An aspartate, its carboxylate able to accept hydrogen bonds, lies between a glycine and a phenylalanine where a surface loop meets a helix. It marks the site considered here on ribulose-phosphate 3-epimerase from Bacteria candidate phyla. The binder is a nanobody of 126 residues, with both chains numbered sequentially rather than by an antibody scheme. All complexes are modelled, and every binding outcome is a prediction drawn from them.

Target sequence: MVSICPTVTTDNPATYRLQIEQTLGYAHRLHIDLSDGIFTNNKLIDIDEVWWPGGVRADLHVMYADPFEHAQALIALQPQLVIVHAEAEGDFGAFADRLRHHGIEAGVALLPQTPVSAIAPALDLIDHVLIFSGNLGHFGGLADLKLLEKVQEVRRLKPTVEIGWDGGVNDQNAKTLADAGVDVLNVGGFLHGAQDPTAAYYALQAAVTGQAAAQQSPTQSRTTEDEQDEFPWKPLDDDEDGLF

Starting nanobody: EVQLVESGGGLVQPGGSLRLSCAASGRTDSTYLEAWFRQAPGQEREFVAGINLSGGFILYADSVRGRFTNSRDNSKNTLYLQMNSLRAEDTAVYYCAAGTSKSALLMVLPDAYDYWGQGTLVTVSS

This is the structural model for those sequences.
């Protein structure tokens, strides 16, 4: 069964809270983006500002140049999954062993230009392969469906590995991605930019299960999410009282 | 600049053993990946074994796992490839490579390597 995971992508703790709040009605698994401003052009939320609701599982997508120097802090958050980039510095083998000792799955993300052959000899250490099609360090990007060749290659090399996709997921391509063998669809702009994010979530869920899209919500009148891929996320009115 | 010189190649019967050496000189303190690649006639250069010098993480191609052992003598700046149980399909020119990349996972890619040796021929024939 394909998982639909909303992303959390921001450098601002207040916006972080708002993005989390928009997921509370439906999300069971989150994809939280971290960036050091070195691996990507822009820094995202600091590790010490990361949190998520009880009863929800978190995947940390760590876009750091040297993520392994942060292993203790990442482990202390107790996420389900930590994903680092194949292009990142450090000893992935030692890092994956340490994650496994603490019950945390280890994942590797591939930038579009990085071939699956880079991770083939290490696949026994990898619980999750993330195919990155997005705009590094930002919401969204465009889904480059040529990258589905990587999904096929990973599945051939390790049939049991979980495969995620990050970048450009929307209701027009979600079924294509799922049918191609993607297990986890990480969705940013399509959900956070929707007039009704909960309705947008169930539209994606219906699309990947093969249910007909003939039942349109009367409130779904917005443009395609591809045109709204850029960040920052639009905050709610920030005159709200600070309950925390 | 880093210079790499391979040695130890030769003719050997199937089932035999050889030990290849790759002596590194020059600015070797700036390289973090070292590897063996091989190229048979008419074939693309393929990864054989590599080591990340920061943590000692070693990878092997599936075709050589269990038969070849990659090791390093840091005092001599020399990378070794112990090749046991040699087969005809192991016949190739073997190249030593060194790279400035710090990524352990990219070690299988030739593009991760900035310096290459001239190669040493290994022939496995009865």
């Amino acid at each position: 069964m394909v998982s639909i995971c909303p992303t959390v992508t921001t450098d601002n703790p207040a916006t972080y809270r708002l993005q989390i709040e928009q997921t509370l009605g439906y999300a069971h698994r989150l994809h939280i983006d971290l960036s050091d401003g070195i691996f990507t052009n822009n820094k995202l939320i600091d590790i010490d500002e990361v949190w998520w609701p009880g009863g929800v599982r978190a995947d940390l997508h760590v876009m750091y140049a040297d993520p392994f120097e942060h292993a203790q802090a990442l482990i202390a958050l107790q996420p389900q999954l930590v994903i680092v980039h194949a292009e990142a510095e450090g000893d992935f083998g030692a890092f994956a062993d340490r994650l496994r000792h603490h019950g945390i799955e280890a994942g590797v993300a591939l930038l579009p230009q990085t071939p699956v052959s880079a991770i083939a000899p290490a696949l026994d250490l990898i619980d999750h392969v993330l195919i990155f099609s997005g705009n590094l360090g930002h919401f969204g990007g465009l889904a480059d469906l040529k990258l589905l060749e990587k999904v096929q290659e990973v599945r051939r090399l390790k049939p049991t590995v979980e495969i995620g996709w990050d970048g450009g997921v929307n209701d027009q391509n979600a079924k294509t991605l799922a049918d191609a063998g993607v297990d986890v669809l990480n969705v940013g702009g399509f959900l956070h930019g929707a007039q009704d994010p909960t309705a947008a979530y169930y539209a994606l869920q219906a699309a990947v299960t093969g249910q007909a899209a003939a039942q349109q919500s009367p409130t779904q009148s917005r443009t395609t999410e591809d045109e709204q891929d850029e960040f920052p996320w639009k905050p709610l009115d920030d005159d709200e009282d600070g309950l925390f | 600049e880093v210079q790499l010189v391979e040695s130890g190649g030769g003719l050997v019967q199937p089932g035999g053993s050889l030990r290849l050496s790759c002596a590194a000189s020059g600015r070797t303190d700036s390289t973090y990946l070292e590897a063996w690649f091989r190229q048979a006639p008419g074939q693309e250069r393929e990864f054989v074994a590599g080591i990340n010098l920061s943590g000692g993480f070693i990878l092997y191609a599936d075709s050589v796992r269990g038969r070849f052992t990659n090791s390093r003598d840091n005092s001599k700046n020399t990378l070794y490839l112990q090749m046991n149980s040699l087969r005809a399909e192991d016949t190739a020119v073997y190249y030593c490579a060194a790279g400035t990349s710090k990524s352990a996972l990219l070690m299988v890619l030739p593009d991760a390597y900035d310096y290459w040796g001239q190669g040493t021929l290994v022939t496995v024939s009865s």

Initially, the binder's CDR3 lies along the target's A86–G90 loop and reaches P115, A118 and P121, while CDR2 meets D91, G93, P121, A122 and L125. Each step alters the baseline, the best design so far.

## Step 1: L109G

For L109G, the predicted verdict is a greatly impaired binder. In CDR3, L109 rests against the target's P115 and A118; with glycine, no reliable complex emerges. Losing this nonpolar cover probably matters, as may the added flexibility. The baseline stands.

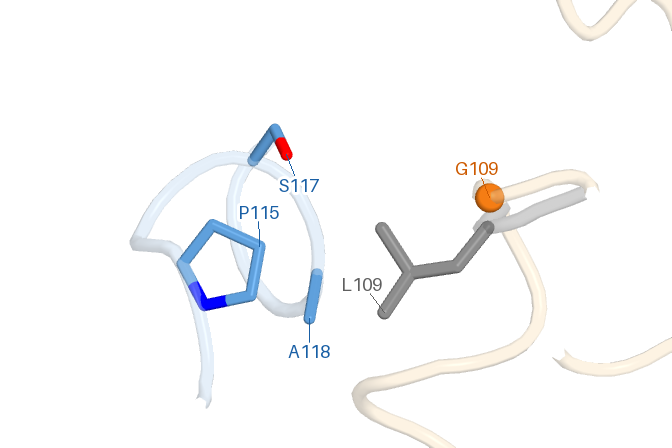
L109G, laid onto the earlier design's pose near P115, S117 and A118, with the old side chain gray, the new one orange and target residues blue. Dashes in these pictures mark polar contacts in a single prediction; some don't hold up in repeat predictions, and the text doesn't count them.

## Step 2: S103K

Swapped into the baseline, S103K greatly boosts predicted binding. The CDR3 serine touches the target's E87 and hydrogen-bonds to the backbone of A86 and A88. Lysine gives up those bonds and lies along E87 and A88, while binder F47 reaches P121. Its positive charge plausibly suits this acidic loop, although no salt bridge appears. K103 is carried forward.

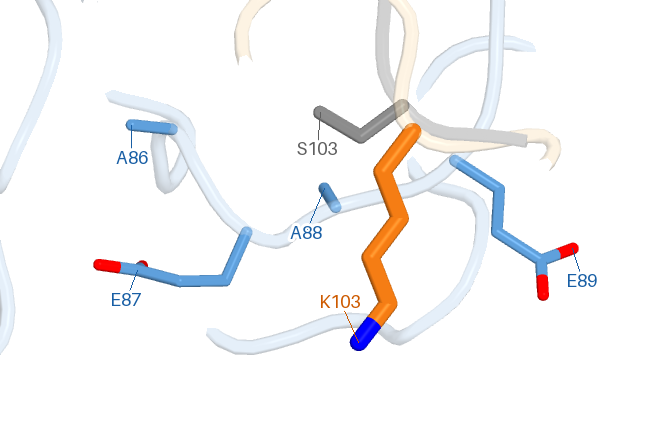
S103K beside target residues A86, E87, A88 and E89.

## Step 3: N52K and K103S

The variant combining N52K and K103S is seemingly a weaker binder when modelled. Position 52 in CDR2 goes from grazing the target's G90 and D91 to resting on G90. S103 recovers its backbone bonds, but binder F57 leaves G93 and L125. Undoing the previous replacement could explain the decline, so the effect of K52 is uncertain. Neither is kept.

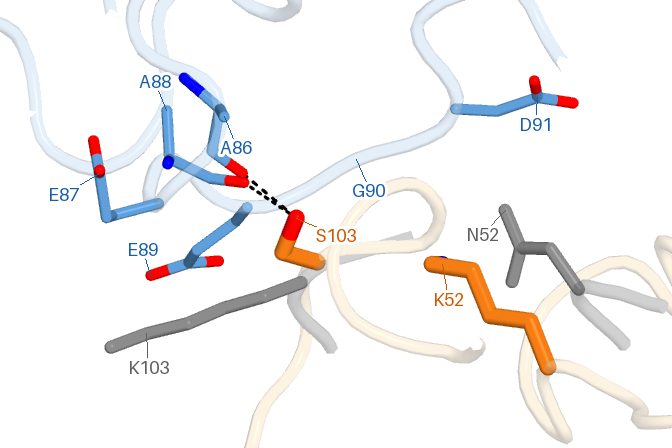
N52K and K103S along the target's A86–D91 loop.

## Step 4: L59I and K102Q

With L59I and K102Q, the model indicates much poorer binding. In CDR2, L59 spans the target's P121 and A122, whereas isoleucine reaches only P121. Q102 preserves the lysine's contact with E89 and backbone bond to G90, but lacks its charge. Poorer fit or lost attraction could be responsible, and both replacements are dropped.

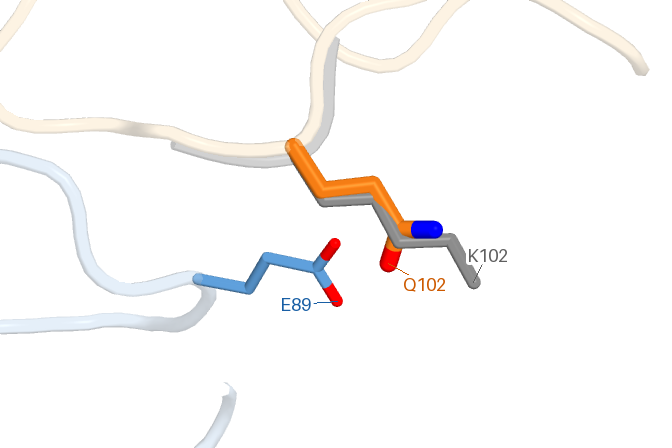
K102Q next to target residue E89.

## Step 5: F57L and A104S

Introducing F57L and A104S is expected to raise binding. Leucine retains the phenylalanine's contact with the target's G93 but releases D91 and L125. Where A104 only brushes A88 and G90, serine hydrogen-bonds to the backbone of G90 and F92. Binder N52 and the G56 backbone also gain bonds to D91, although L109 leaves P115. This polar network may outweigh the lost packing, but neither replacement can be credited alone. Both join the baseline.

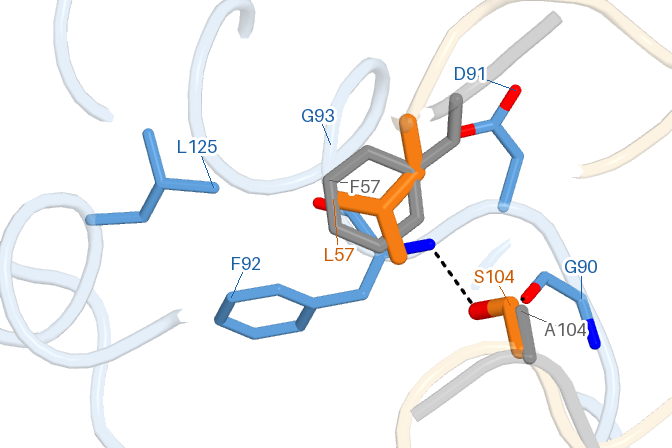
F57L and A104S with target residues G90, D91, F92, G93 and L125.

## Step 6: L109F

The computed verdict on L109F is an improved binder. Leucine now touches only the target's A118, while phenylalanine covers P115 as well. An aromatic face suits a proline ring, which may compensate for binder F47 leaving P121 and L106 leaving E87. F109 is retained.

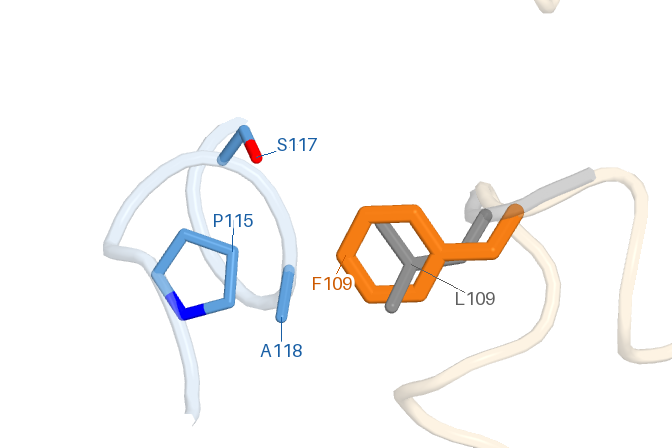
L109F near target residues P115, S117 and A118.

## Step 7: F109Y

Placed in the new baseline, F109Y impairs predicted binding. Tyrosine keeps the target's A118 but loses P115, although binder L106 regains E87. The hydroxyl finds no hydrogen-bond partner on the target and may displace the ring. Phenylalanine stays.

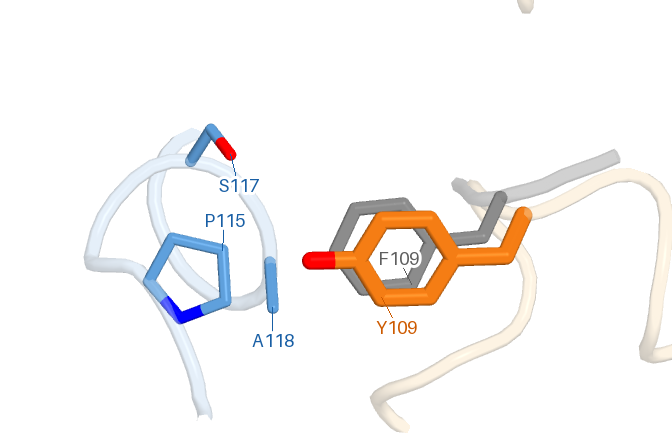
F109Y near target residues P115, S117 and A118.

## Step 8: L59Y and F109N

Modelled with the target, the L59Y and F109N variant appears far weaker. No dependable pose is found, so new contacts cannot be described. Both replacements bring polar groups to nonpolar target patches, P121–A122 and P115/A118 respectively, and either could be at fault. The baseline is unchanged.

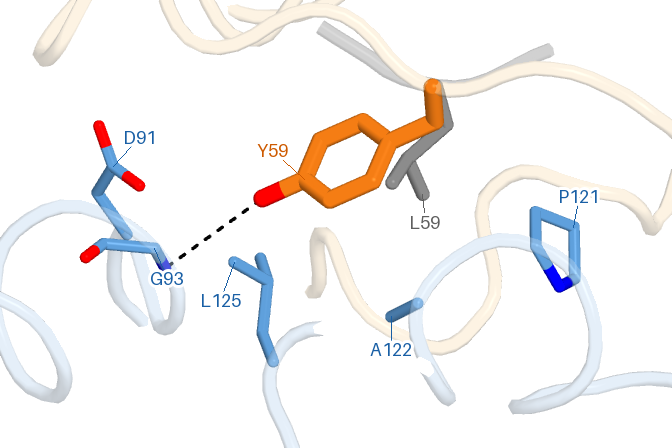
L59Y with target residues D91, G93, P121, A122 and L125.

## Step 9: G55T

For G55T, the model returns sharply reduced binding. The CDR2 glycine scarcely meets the target's D91, whereas threonine presses against it and forms a hydrogen bond. However, the baseline's bonds to D91 from binder N52, S54 and G56 all disappear. Glycine probably permits the loop shape that aligns these donors, and it is kept.

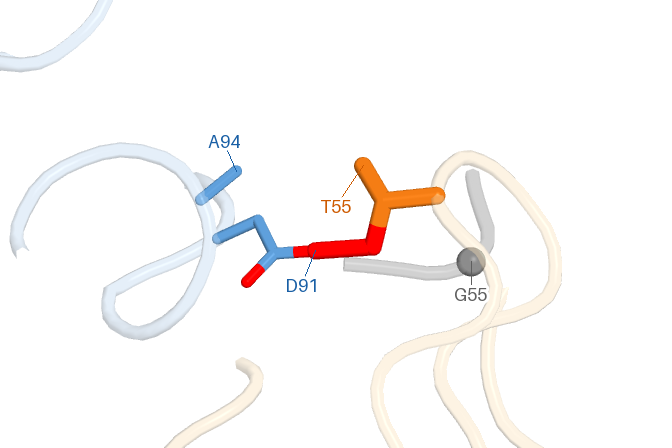
G55T beside target residues D91 and A94.

## Step 10: L59G

Introducing L59G is predicted to lower binding. Glycine loses the target's A122 and only skims P121. Binder L57 and V108 also leave G93 and A118, and S54 releases D91. A new bond from binder R65 to the A120 backbone apparently cannot replace the nonpolar cover. L59 remains.

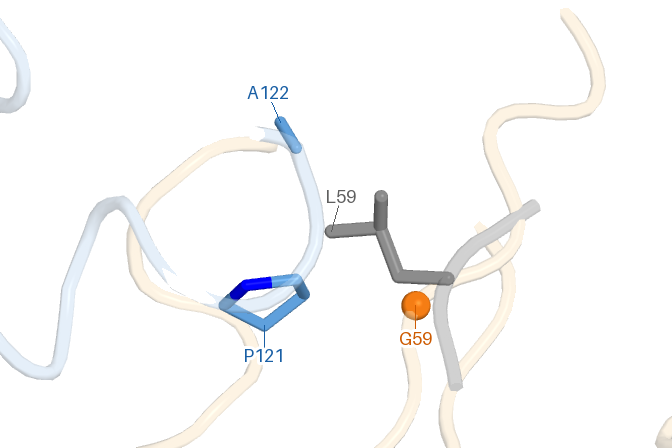
L59G opposite target residues P121 and A122.

## Step 11: S104L

S104L is judged by the model a much poorer binder. Leucine contacts the target's G90 and D91 but has no hydroxyl to bond to the backbone of G90 and F92. Binder S54 and G56 lose D91, and L57 loses G93, suggesting that the extra bulk also dislodges CDR2. Serine is retained.

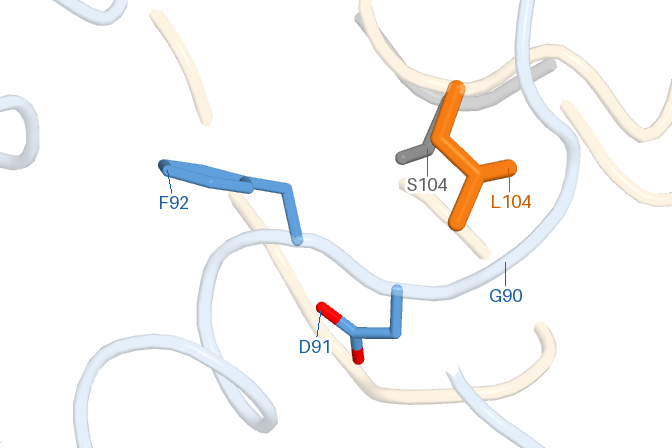
S104L against target residues G90, D91 and F92.

## Step 12: L59F

Swapping in L59F weakens predicted binding. Phenylalanine touches the target's P121 and A122 just as leucine does. Nearby, the binder's L57 backbone gains a bond to D91 while S54 loses its own. The ring may shift CDR2, though the contacts offer no clear explanation. The baseline holds.

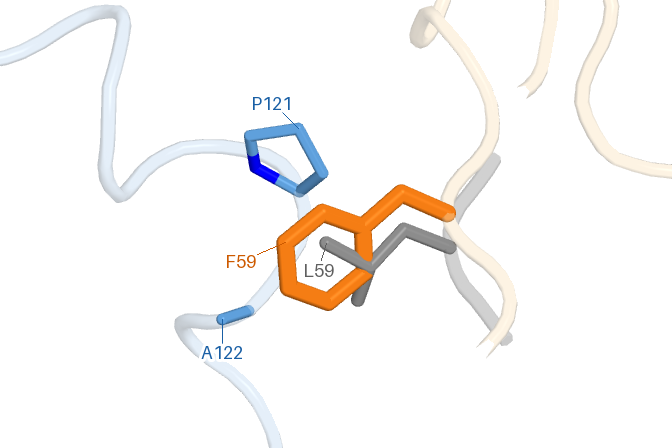
L59F opposite target residues P121 and A122.

## Step 13: G56H and L57K

The variant carrying G56H and L57K looks far weaker in the modelled complex. K57 keeps the target's G93, adds L125 and forms a salt bridge with D97. H56, however, loses the glycine's backbone bond to D91, and binder N52 and S54 lose their bonds too. The salt bridge seems a poor trade for this network, whichever replacement disturbs it. Neither is adopted.

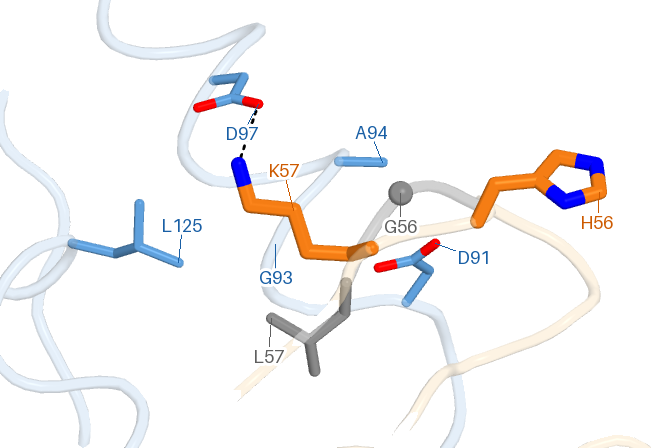
G56H and L57K with target residues D91, G93, D97 and L125.

## Step 14: L57P

The model's result for L57P is a large loss of binding. Proline still touches the target's G93, but binder N52 and S54 release D91, and K103 leaves E87. Its constrained backbone probably distorts CDR2. Leucine stays.

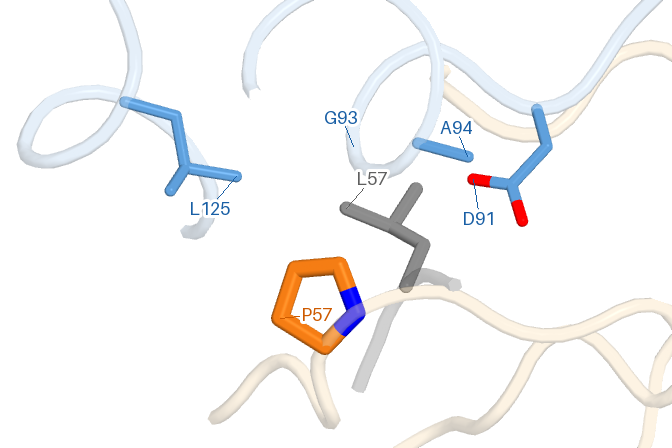
L57P near target residues D91, G93, A94 and L125.

## Step 15: L59V

Introducing L59V is expected to reduce binding. Valine keeps the target's P121 and A122, and nothing changes elsewhere, so the contacts do not explain the decline. The shorter side chain may simply fit less closely. It is not kept.

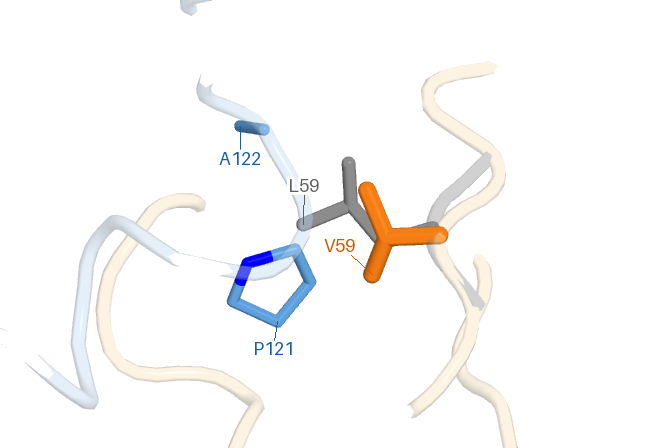
L59V opposite target residues P121 and A122.

## Step 16: L57Q and L59K

For L57Q with L59K, the predicted verdict is a severely impaired binder. The leucines cover the target's G93, P121 and A122, and their replacements yield no credible pose. Polar side chains presumably suit these surfaces poorly, though the two effects cannot be separated. Both are discarded.

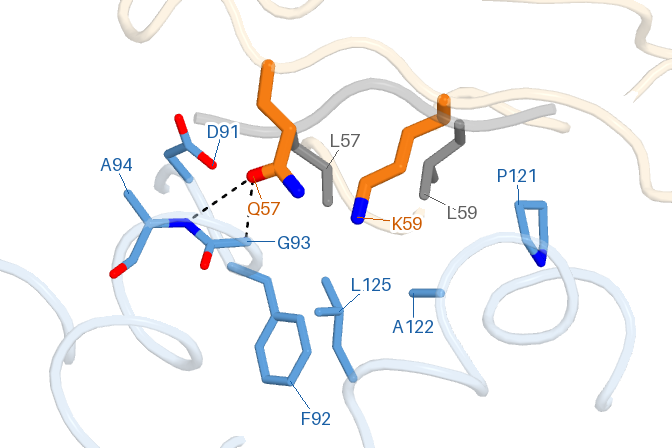
L57Q and L59K with target residues D91, G93, P121, A122 and L125.

## The final design and what the site favors

The best design is that of step 6, carrying F57L, S103K, A104S and L109F. Its modelled interface is confident, and its predicted binding is far better than the starting nanobody's.

Final sequence: EVQLVESGGGLVQPGGSLRLSCAASGRTDSTYLEAWFRQAPGQEREFVAGINLSGGLILYADSVRGRFTNSRDNSKNTLYLQMNSLRAEDTAVYYCAAGTSKKSLLMVFPDAYDYWGQGTLVTVSS

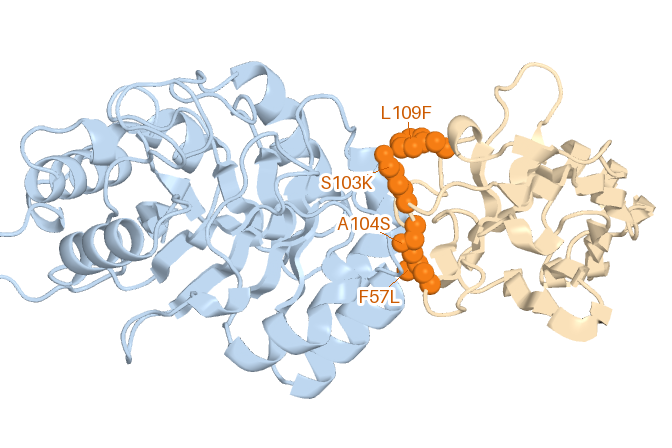
The whole final complex, with the target pale blue, the binder pale orange and side chains that differ from the start as orange spheres.

The predictions favor a polar centre flanked by fitted nonpolar side chains. The target's D91 takes hydrogen bonds from binder N52, S54 and the G56 backbone, with glycine preferred at 55. Beside it, a small hydroxyl-bearing side chain at binder position 104 bonds to the backbone of G90 and F92. Lysine is favored at 103, near the target's E87 and E89; K102 lies on the same acidic loop but is never varied alone.

On the nonpolar flank, the models prefer leucine at binder position 59, over P121 and A122, and phenylalanine at 109, over P115 and A118. L57 covers the target's G93. Binder L105, L106 and V108 complete the packing, although their alternatives are untested.

The predictions discourage shrinking or enlarging 59, glycine or tyrosine at 109, bulk at 104, proline at 57, and replacements that gain one polar contact at the expense of the network around D91.